Designing an antibody Fv against a DUF732 domain-containing protein

The target is a DUF732 domain-containing protein from Xylanimonas cellulosilytica: MAVAAVLVLLTACSDDHAEFIERARASLDEGGNQNVSSMSDDDLADIGTAICLIATTEDPGLFQEAVDRAAIYHEQIGSQDDWDRLLVIAHETLCPEADPG

The starting antibody, with its heavy chain (HC) and light chain (LC) each numbered sequentially, is: VH: EVKLEESGGGLVQPGGSLKLSCAASGFTSNIYYESWVRQTPDKRLELVAATFWDTWRTYYPDSVKGRFTISRDRAKNTLYLQMSSLKSEDTAMYYCTRIDFGYGQYAGYWGQGTLVTVSA VL: DIVMTQSQKFMSTSVGDRVTVTCKASQNIGSYLAWYQQKPGQSPKGLIYSASNRLSGVPDRFIGSGSGTDFTLTISNVQSGDLAEYFCQQQYSPLSTFGAGTKLELK

The two are predicted to dock like this:
Amino acid sequence: MAVAAVLVLLTACSDDHAEFIERARASLDEGGNQNVSSMSDDDLADIGTAICLIATTEDPGLFQEAVDRAAIYHEQIGSQDDWDRLLVIAHETLCPEADPG
Amino acid sequence: EVKLEESGGGLVQPGGSLKLSCAASGFTSNIYYESWVRQTPDKRLELVAATFWDTWRTYYPDSVKGRFTISRDRAKNTLYLQMSSLKSEDTAMYYCTRIDFGYGQYAGYWGQGTLVTVSA
Amino acid sequence: DIVMTQSQKFMSTSVGDRVTVTCKASQNIGSYLAWYQQKPGQSPKGLIYSASNRLSGVPDRFIGSGSGTDFTLTISNVQSGDLAEYFCQQQYSPLSTFGAGTKLELK
């Protein structure tokens, strides 16, 4: 069906998230995060995309969407240390050209 | 139980420098926005510096860009504003603000303010 | 910069009345608008976020509404403790901006 193919194409723009997802799961598990096993690959890809949009976009609408998207996961990624490690992993795997300012 | 406490304000001559501090306590959200907002004698509110919980980007209006720098010490949970090349129009009450993006409040928390007076 | 305009600097009201404070944005900001209350000698305190959501502890007689460019804060059954200055703030941009304020006074 054309709808299924379109949905796959929309999610296929995150194929380069595989390294982020693998490292994020490992980092969260090593840090003792109890929620990572119940998080889907799509959840982790959302987090990585949101982190990088917050860091790089000049579009205020995309910026706000990214902030709102990251906020969905605030309980699942329940510590500042976990967020800090995810920020580093996203920078290294998804948005290495981000300028911290 | 959340608290923001500003300090470091004072009287300074034009061209001088000051560093403001904002100690945060009681916050549990890991996704947040912090800023410095000043209220000038005419009661107008102006954001002068902002950053997000990651520090990859900082934001400044043109009125202070190049003169003010926001920074954070995560270990001390303290936000800073380094002000240099101060002008008389920088005279204001400086507030630290924080917006938590979790299930917290988006309108934000404000400290009590610290007064900066720039006068010859 | 996104300019936030509060066209009324002062509004007179009586206890028990209903008053509406307006705020207009110079461009579409969606619903990314907050309202603050400031009493003399105090810091601003948050009332409303995302145009219509009350912060914890804010009485339900404070009603925020609007989206896009036109926003209102309605205070029903005004109490003497509501006599304060009210500011709007756009939170659409990381460089947020504020309205000039509307002071609510007893008639």
């Amino acid at each position: 069906m054309a709808v299924a193919a379109v949905l796959v194409l929309l999610t296929a723009c995150s194929d380069d998230h595989a390294e982020f997802i693998e490292r994020a799961r490992a980092s969260l598990d090593e840090g003792g995060n109890q929620n990572v096993s119940s998080m889907s690959d799509d959840d982790l890809a959302d987090i990585g995309t949101a982190i990088c949009l917050i860091a790089t976009t000049e579009d205020p609408g995309l910026f706000q969407e990214a902030v709102d998207r990251a906020a969905i996961y605030h309980e699942q990624i329940g510590s500042q240390d976990d967020w800090d490690r995810l920020l580093v992993i996203a920078h290294e795997t998804l948005c290495p050209e981000a300028d911290p300012g | 139980e959340v608290k923001l406490e500003e300090s470091g304000g004072g009287l300074v001559q034009p061209g001088g420098s000051l560093k403001l501090s904002c100690a945060a306590s009681g916050f549990t959200s890991n996704i947040y926005y912090e800023s410095w907002v000043r209220q000038t004698p005419d009661k107008r509110l102006e954001l002068v510096a902002a950053t997000f919980w990651d520090t990859w980007r900082t934001y400044y209006p043109d009125s202070v860009k190049g003169r003010f720098t926001i920074s954070r010490d995560r270990a001390k949970n303290t936000l800073y504003l380094q002000m240099s090349s101060l002008k008389s129009e920088d005279t204001a009450m400086y507030y630290c603000t924080r917006i938590d993006f979790g299930y917290g409040q988006y309108a934000g928390y404000w400290g009590q303010g610290t007064l900066v007076t720039v006068s010859a | 910069d996104i300019v936030m305009t509060q066209s009324q600097k002062f509004m007179s009201t009586s206890v028990g009345d209903r008053v509406t404070v307006t705020c207009k944005a110079s461009q579409n900001i969606g619903s990314y608008l907050a309202w603050y209350q400031q009493k003399p000698g105090q810091s601003p305190k948050g009332l409303i976020y995302s145009a219509s959501n009350r912060l914890s502890g804010v009485p339900d007689r404070f009603i925020g509404s609007g989206s896009g460019t036109d926003f209102t804060l309605t205070i029903s059954n005004v109490q003497s403790g509501d006599l304060a200055e009210y500011f709007c703030q756009q939170q659409y941009s990381p460089l947020s901006t504020f309205g000039a304020g509307t002071k609510l006074e007893l008639k």

All structures and binding effects described here are predicted by computation, and none has been measured in a laboratory.

What does LC Tyr92Glu, in CDR-L3, do to the starting antibody? This candidate is predicted to bind worse, so the starting design remains the parent sequence. The tyrosine rests against target Pro60 and Gly61, whereas the glutamate cannot be placed with confidence. A carboxylate is plausibly a poor substitute for a ring lying on proline, but the uncertain geometry makes this explanation tentative.

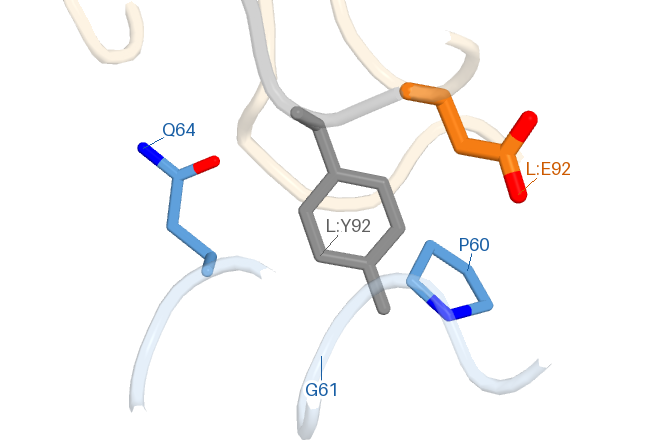
LC Tyr92Glu is shown with the old side chain in gray, the new one in orange, and target Pro60, Gly61 and Gln64 in blue. Each close-up shows one of several predicted models, with close polar atoms joined by dashes; the description keeps to bonds found in a majority of the models.

How does HC Phe52Ile, in CDR-H2, fare? It scores above the parent sequence and is carried forward. Phenylalanine packs against target Phe63 and Val67; isoleucine keeps Phe63 and trades Val67 for Ile54. The smaller, branched side chain may fit this hydrophobic patch more comfortably. Its neighbors adjust too: HC Ile31 exchanges target His74 for Ala70, HC Asp54 loses target Leu87, and HC Trp56 loses target Cys95.

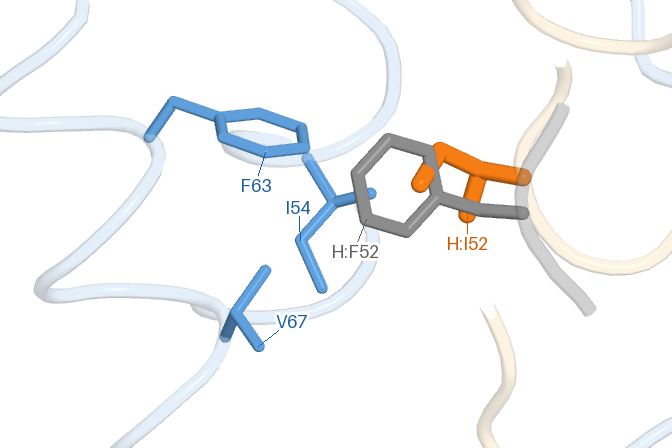
HC Phe52Ile is shown with target Ile54, Phe63 and Val67.

What follows from enlarging a CDR-H1 ring with HC Tyr32Trp? The candidate scores about level with the parent sequence, which stays as it is. Tyrosine only grazes target Gln80, and tryptophan finds no lasting contact, so the extra ring surface appears to go unused.

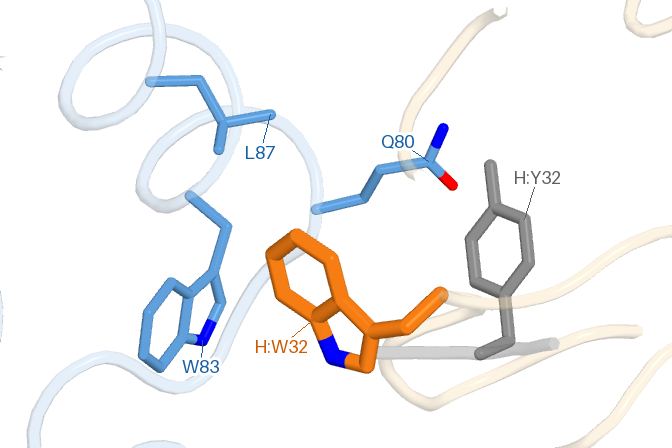
HC Tyr32Trp appears alongside target Gln80, Trp83 and Leu87.

What happens when LC Tyr92Arg puts a positive charge in CDR-L3? Predicted binding is essentially unchanged, and tyrosine is retained. In the current parent sequence, the tyrosine lies on target Pro60 and Gly61 while its backbone hydrogen-bonds to target Gln64. Arginine keeps only the Pro60 contact. Its long hydrocarbon stem and flat guanidinium group may stand in adequately for the ring.

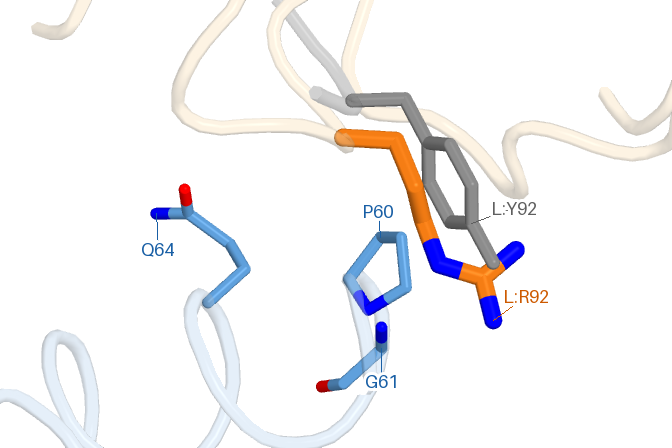
This view of LC Tyr92Arg includes target Pro60, Gly61 and Gln64.

How does the same exchange play out in CDR-H3, as HC Tyr106Arg? It is predicted to stabilize the complex, and it joins the parent sequence. Tyrosine offers a hydrogen bond to target Asp68. Arginine forms a salt bridge with that aspartate and also hydrogen-bonds to target Gln64, one helical turn away. The gain probably comes from matching the negative charge with a side chain that can reach both residues.

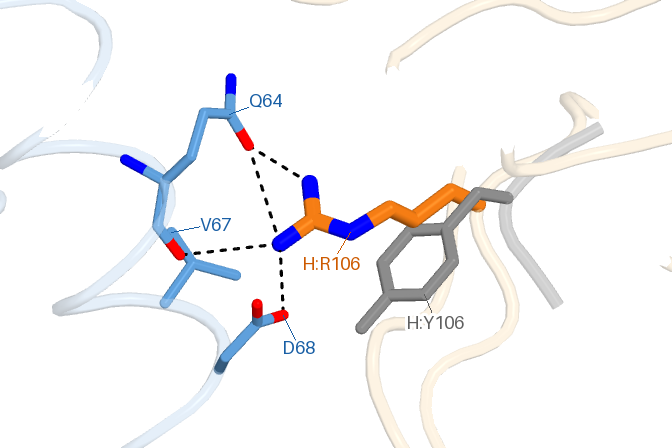
HC Tyr106Arg is shown with target Gln64, Val67 and Asp68.

What is the effect of a longer, less polar side chain in CDR-H2, through HC Thr55Met? The candidate is predicted to bind about as well as the parent sequence and is not adopted. Threonine brushes target Pro100, and methionine only skims Pro100 and Gly101 in the target's terminal loop, where there seems to be little to bury it against. HC Trp53 picks up target Ala70, with no evident benefit.

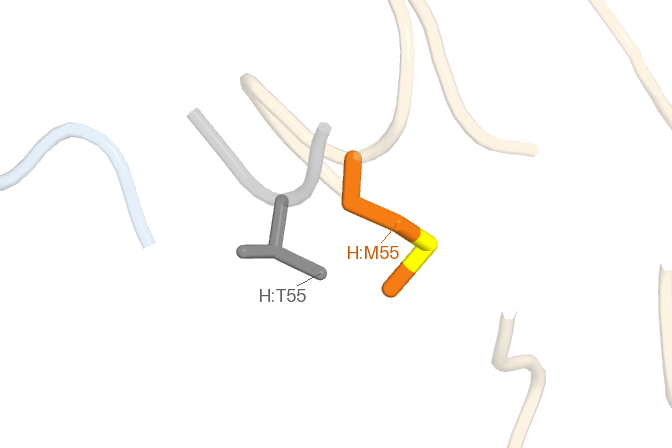
HC Thr55Met is shown with no target residue close enough to be drawn.

What do HC Asn30Ser and HC Tyr33Met do together in CDR-H1? The pair scores roughly even with the parent sequence, and neither is kept. Asparagine sits against target Ser79, Gln80 and Trp83 and hydrogen-bonds to the Gln80 backbone. Serine still touches Gln80 and Trp83, with hydrogen bonds to target His74, Gly78 and Gln80. Methionine reaches target Phe63 where the tyrosine has no stable partner, while HC Trp53 loses target Ile54. New hydrogen bonds need not help, since polar groups give up bonds to water to make them.

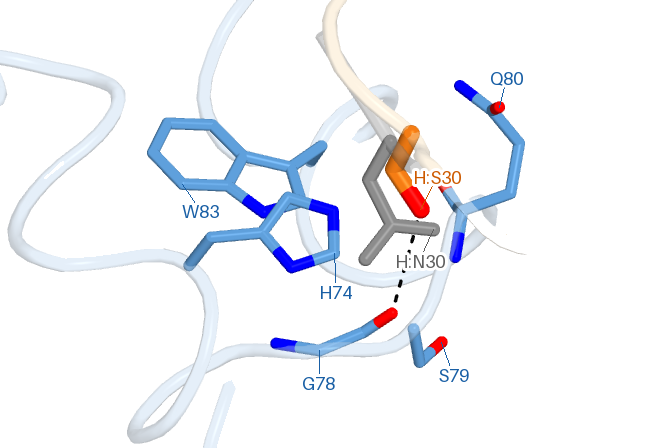
HC Asn30Ser is shown with target His74, Gly78, Ser79, Gln80 and Trp83.

And HC Asn30Ser on its own? Predicted binding again holds steady, so asparagine stays. Serine hydrogen-bonds to target His74 and, through its backbone, to Gln80, and it still rests on Trp83. HC Tyr32 gains target Gln80 and HC Trp53 gains a hydrogen bond to target Asp84, but HC Ile52 and Trp53 both lose target Ile54. These shifts may cancel. Comparison with the previous candidate suggests that HC Tyr33Met also makes little difference.

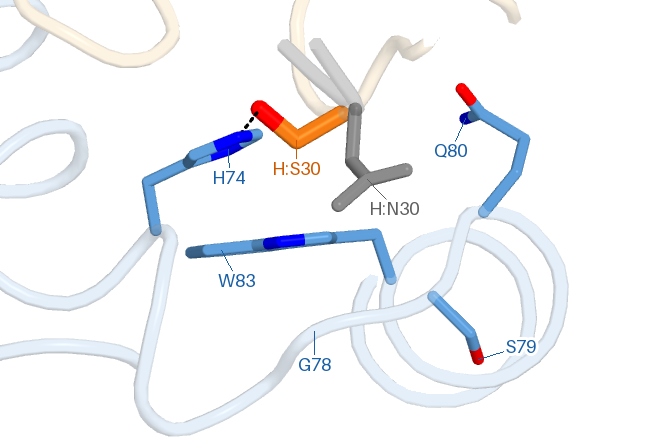
The single mutation HC Asn30Ser appears with target His74, Gly78, Ser79, Gln80 and Trp83.

What comes of combining HC Trp53Asp in CDR-H2 with HC Gly102Ser in CDR-H3? This candidate is predicted to bind better, and both mutations enter the parent sequence. Tryptophan contacts target Ile51, Ile54, Trp83 and Leu87, and glycine lightly touches target His74, yet neither replacement holds a steady contact. HC Ser29 gains a hydrogen bond to target Gln80, while HC Asn30 lets go of target Ser79 and Gln80. These contacts do not explain the gain. Removing a bulky ring might ease crowding, but neither mutation can be credited alone.

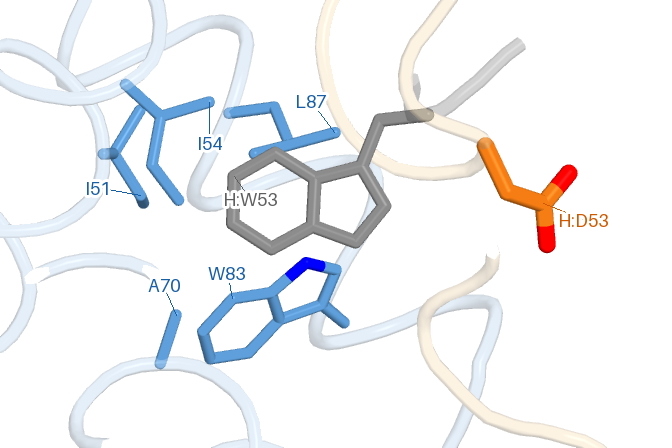
HC Trp53Asp is shown with target Ile51, Ile54, Ala70, Trp83 and Leu87.

How does the complex respond to HC Ser29Asp in CDR-H1 together with LC Leu55Tyr in CDR-L2? Its predicted stability hardly moves, and both mutations are left behind. The serine's hydrogen bond to target Gln80 gives way to simple packing by aspartate. LC position 55 has no persistent contact as either leucine or tyrosine. Elsewhere, LC Tyr92 adds a hydrogen bond to the backbone of target Gly61.

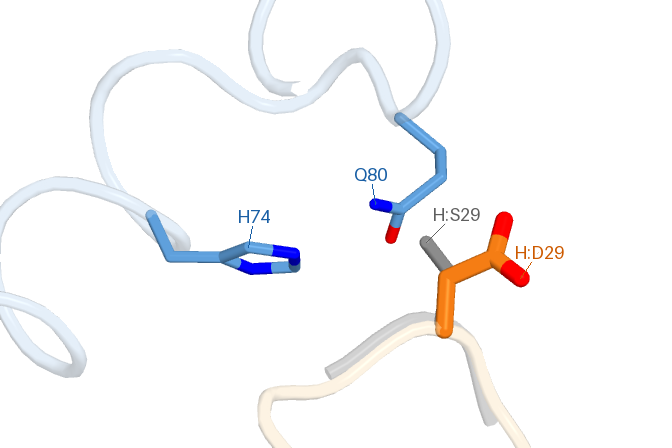
HC Ser29Asp appears with target His74 and Gln80.

What if LC Tyr92Gly removes that CDR-L3 side chain altogether? The candidate scores far below the parent sequence and is dropped. Tyrosine's packing against target Pro60 and Gly61 and its backbone hydrogen bond to Gln64 dwindle to glancing contacts with target Pro60, Phe63 and Gln64. HC Tyr103 also loses target Glu75. Glycine likely leaves the patch uncovered and may loosen the loop as well.

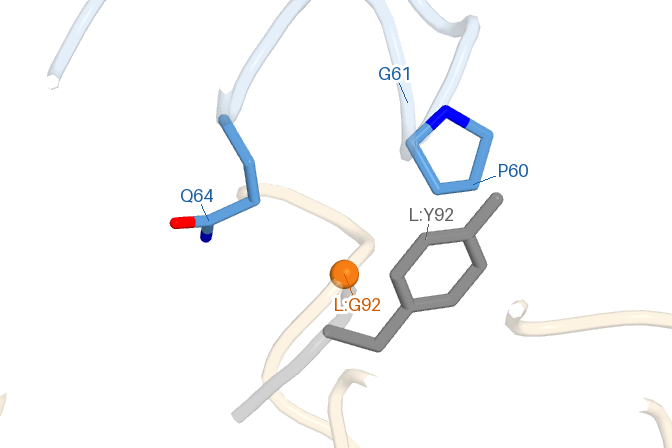
LC Tyr92Gly is shown with target Pro60, Gly61 and Gln64.

Where does HC Tyr103Pro, in CDR-H3, land? It scores on a par with the parent sequence and is not taken up. Tyrosine leans on target Glu75, whereas proline meets target Ala71 and Ile72. Among other shifts, HC Phe101 gains target Phe63 and HC Ile31 loses target Trp83. One set of contacts appears to replace another of similar worth.

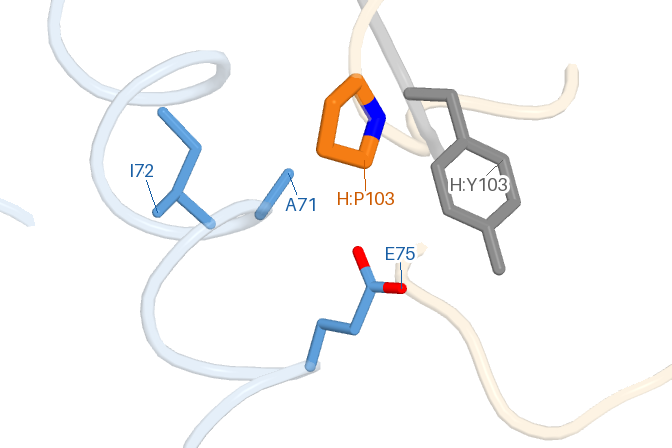
This view of HC Tyr103Pro includes target Ala71, Ile72 and Glu75.

What does HC Asp53Phe do by returning an aromatic ring to this CDR-H2 site? It is predicted to destabilize the complex, so aspartate stays. Phenylalanine reaches target Ile54 and Ala70, where aspartate has no regular partner. However, HC Ser29 loses its hydrogen bond to target Gln80 and HC Ile31 loses target Trp83, even as HC Asn30 and Trp56 gain some packing. Both aromatics tried here belong to designs that score below the one with aspartate, suggesting that bulk at this site disturbs how the neighboring residues sit.

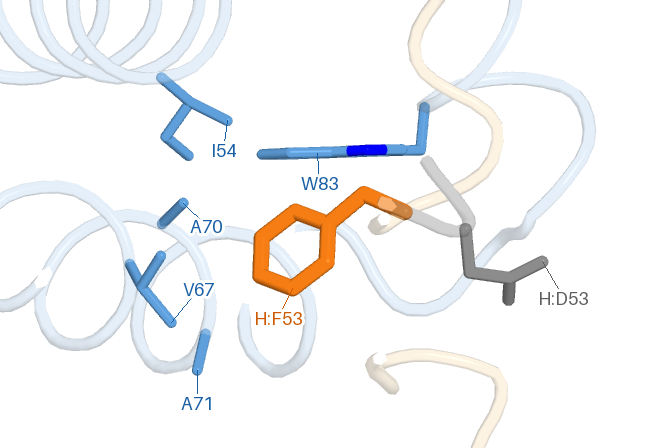
HC Asp53Phe is shown with target Ile54, Val67, Ala70, Ala71 and Trp83.

How does a nonpolar ring in CDR-H3, HC Arg106Phe, compare? The candidate is predicted to bind far worse than the parent sequence, which keeps its arginine. The salt bridge to target Asp68 and the hydrogen bond to target Gln64 both vanish, and phenylalanine settles on nothing in their place. Lacking even the hydroxyl of the original tyrosine, it seems to have nothing to offer these polar residues.

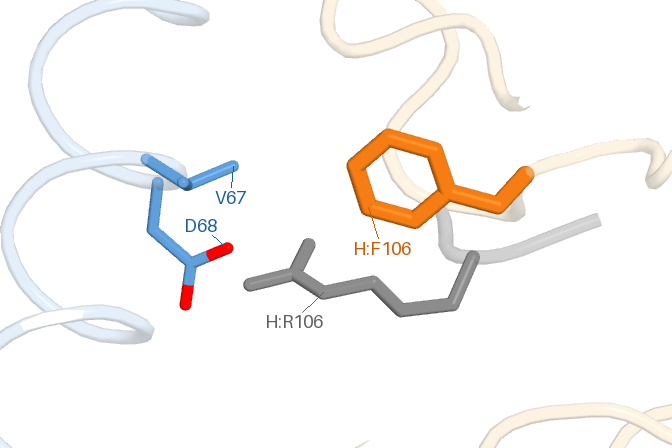
HC Arg106Phe is shown with target Val67 and Asp68, with the old binder overlaid on the new pose.

What results from exchanging one hydrophobic CDR-H3 residue for another, HC Phe101Ile? The mutation is predicted to destabilize the complex greatly and is discarded. Both side chains touch target Val67, so the contacts alone do not account for so large a loss. HC Ile31 loses target Trp83, while HC Tyr59 and LC Tyr92 gain hydrogen bonds to the target backbone. The broad ring may cover the helix, or brace its own loop, in a way isoleucine cannot.

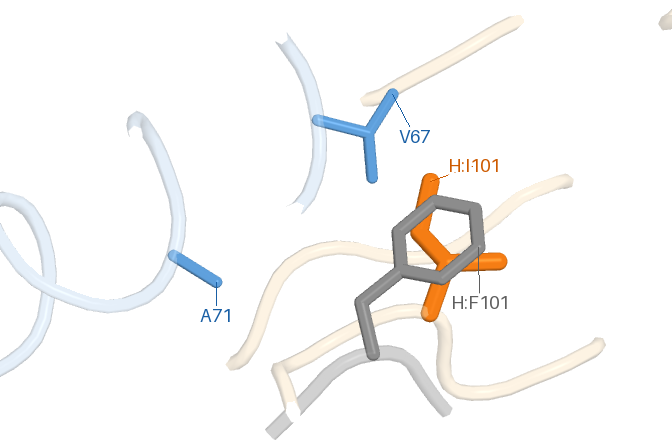
HC Phe101Ile appears with target Val67 and Ala71.

What about a branched side chain in CDR-L3, LC Tyr92Ile? It scores far below the parent sequence, and tyrosine remains. Isoleucine preserves the contact with target Pro60 and the backbone hydrogen bond to Gln64 but misses Gly61, and new HC contacts do not compensate. Arginine also misses target Gly61 and is tolerated in an earlier parent sequence, so that loss is unlikely to be the whole reason. Isoleucine's shorter reach or its branching next to the backbone may matter more.

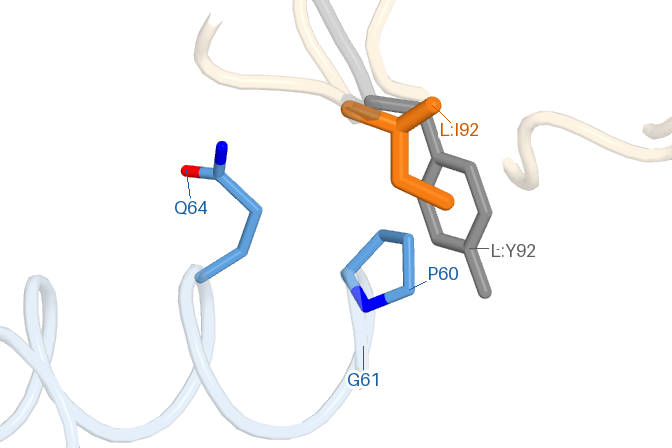
LC Tyr92Ile is shown with target Pro60, Gly61 and Gln64.

How does a polar but uncharged residue in CDR-H3, HC Arg106Gln, perform? This candidate is predicted to bind much worse, so arginine is kept. In place of the salt bridge to target Asp68 and the hydrogen bond to target Gln64, glutamine makes only faint contact with the latter. With tyrosine, phenylalanine and glutamine all falling short of arginine, the site appears to reward positive charge combined with reach.

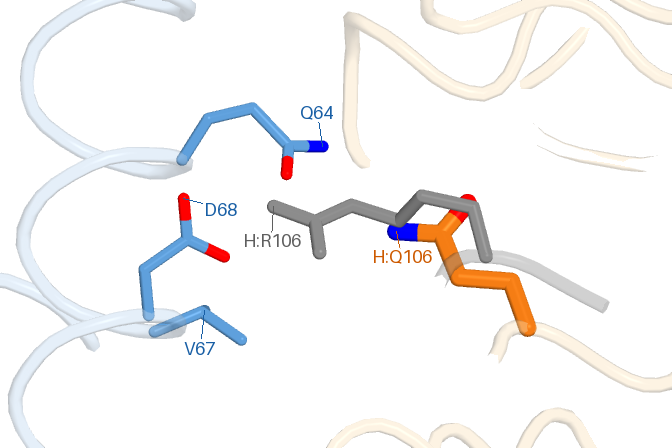
HC Arg106Gln appears with target Gln64, Val67 and Asp68.

The best design overall carries HC Phe52Ile, Trp53Asp, Gly102Ser and Tyr106Arg, with the LC unchanged. It is predicted to bind far better than the starting antibody, and its interface is modelled with confidence.

Its sequence is: VH: EVKLEESGGGLVQPGGSLKLSCAASGFTSNIYYESWVRQTPDKRLELVAATIDDTWRTYYPDSVKGRFTISRDRAKNTLYLQMSSLKSEDTAMYYCTRIDFSYGQRAGYWGQGTLVTVSA VL: DIVMTQSQKFMSTSVGDRVTVTCKASQNIGSYLAWYQQKPGQSPKGLIYSASNRLSGVPDRFIGSGSGTDFTLTISNVQSGDLAEYFCQQQYSPLSTFGAGTKLELK

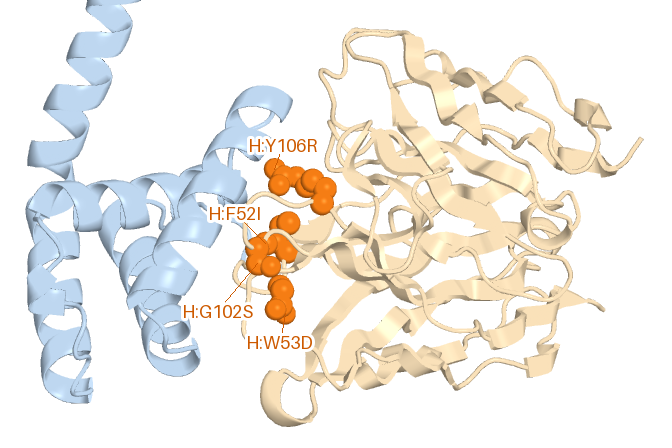
The whole final complex is shown with the target in pale blue, the binder in pale orange, and the side chains that differ from the start as orange spheres.

What, then, does this target want from a binder? The predictions put most weight on the helical face running from target Pro60 to Asp68. They favor arginine at HC 106 to pair with target Asp68 and Gln64, and phenylalanine at HC 101 over target Val67. At HC 52 they favor a compact hydrophobic isoleucine against target Ile54 and Phe63. At LC 92 they favor a large side chain over target Pro60, with tyrosine and arginine scoring alike. Aspartate at HC 53 with serine at HC 102 is also preferred, though neither steadily touches the target.

The modelled interface further includes salt bridges from HC Arg57 to target Glu58 and from framework HC Arg74 to target Asp84. HC Ile31 lies against target Ala70, His74 and Trp83, HC Trp56 against target His91 and Pro100, and LC Pro94 against target Phe63. No candidate mutates these binder residues, so their importance is untested.

The predictions argue against uncharged residues at HC 106, isoleucine at HC 101, a bulky aromatic at HC 53, and glycine, isoleucine or glutamate at LC 92. They are largely indifferent to the mutations tried at HC 29, 30, 32, 33, 55 and 103 and at LC 55. On this target they favor matching charge and shape at the central positions over simply adding contacts.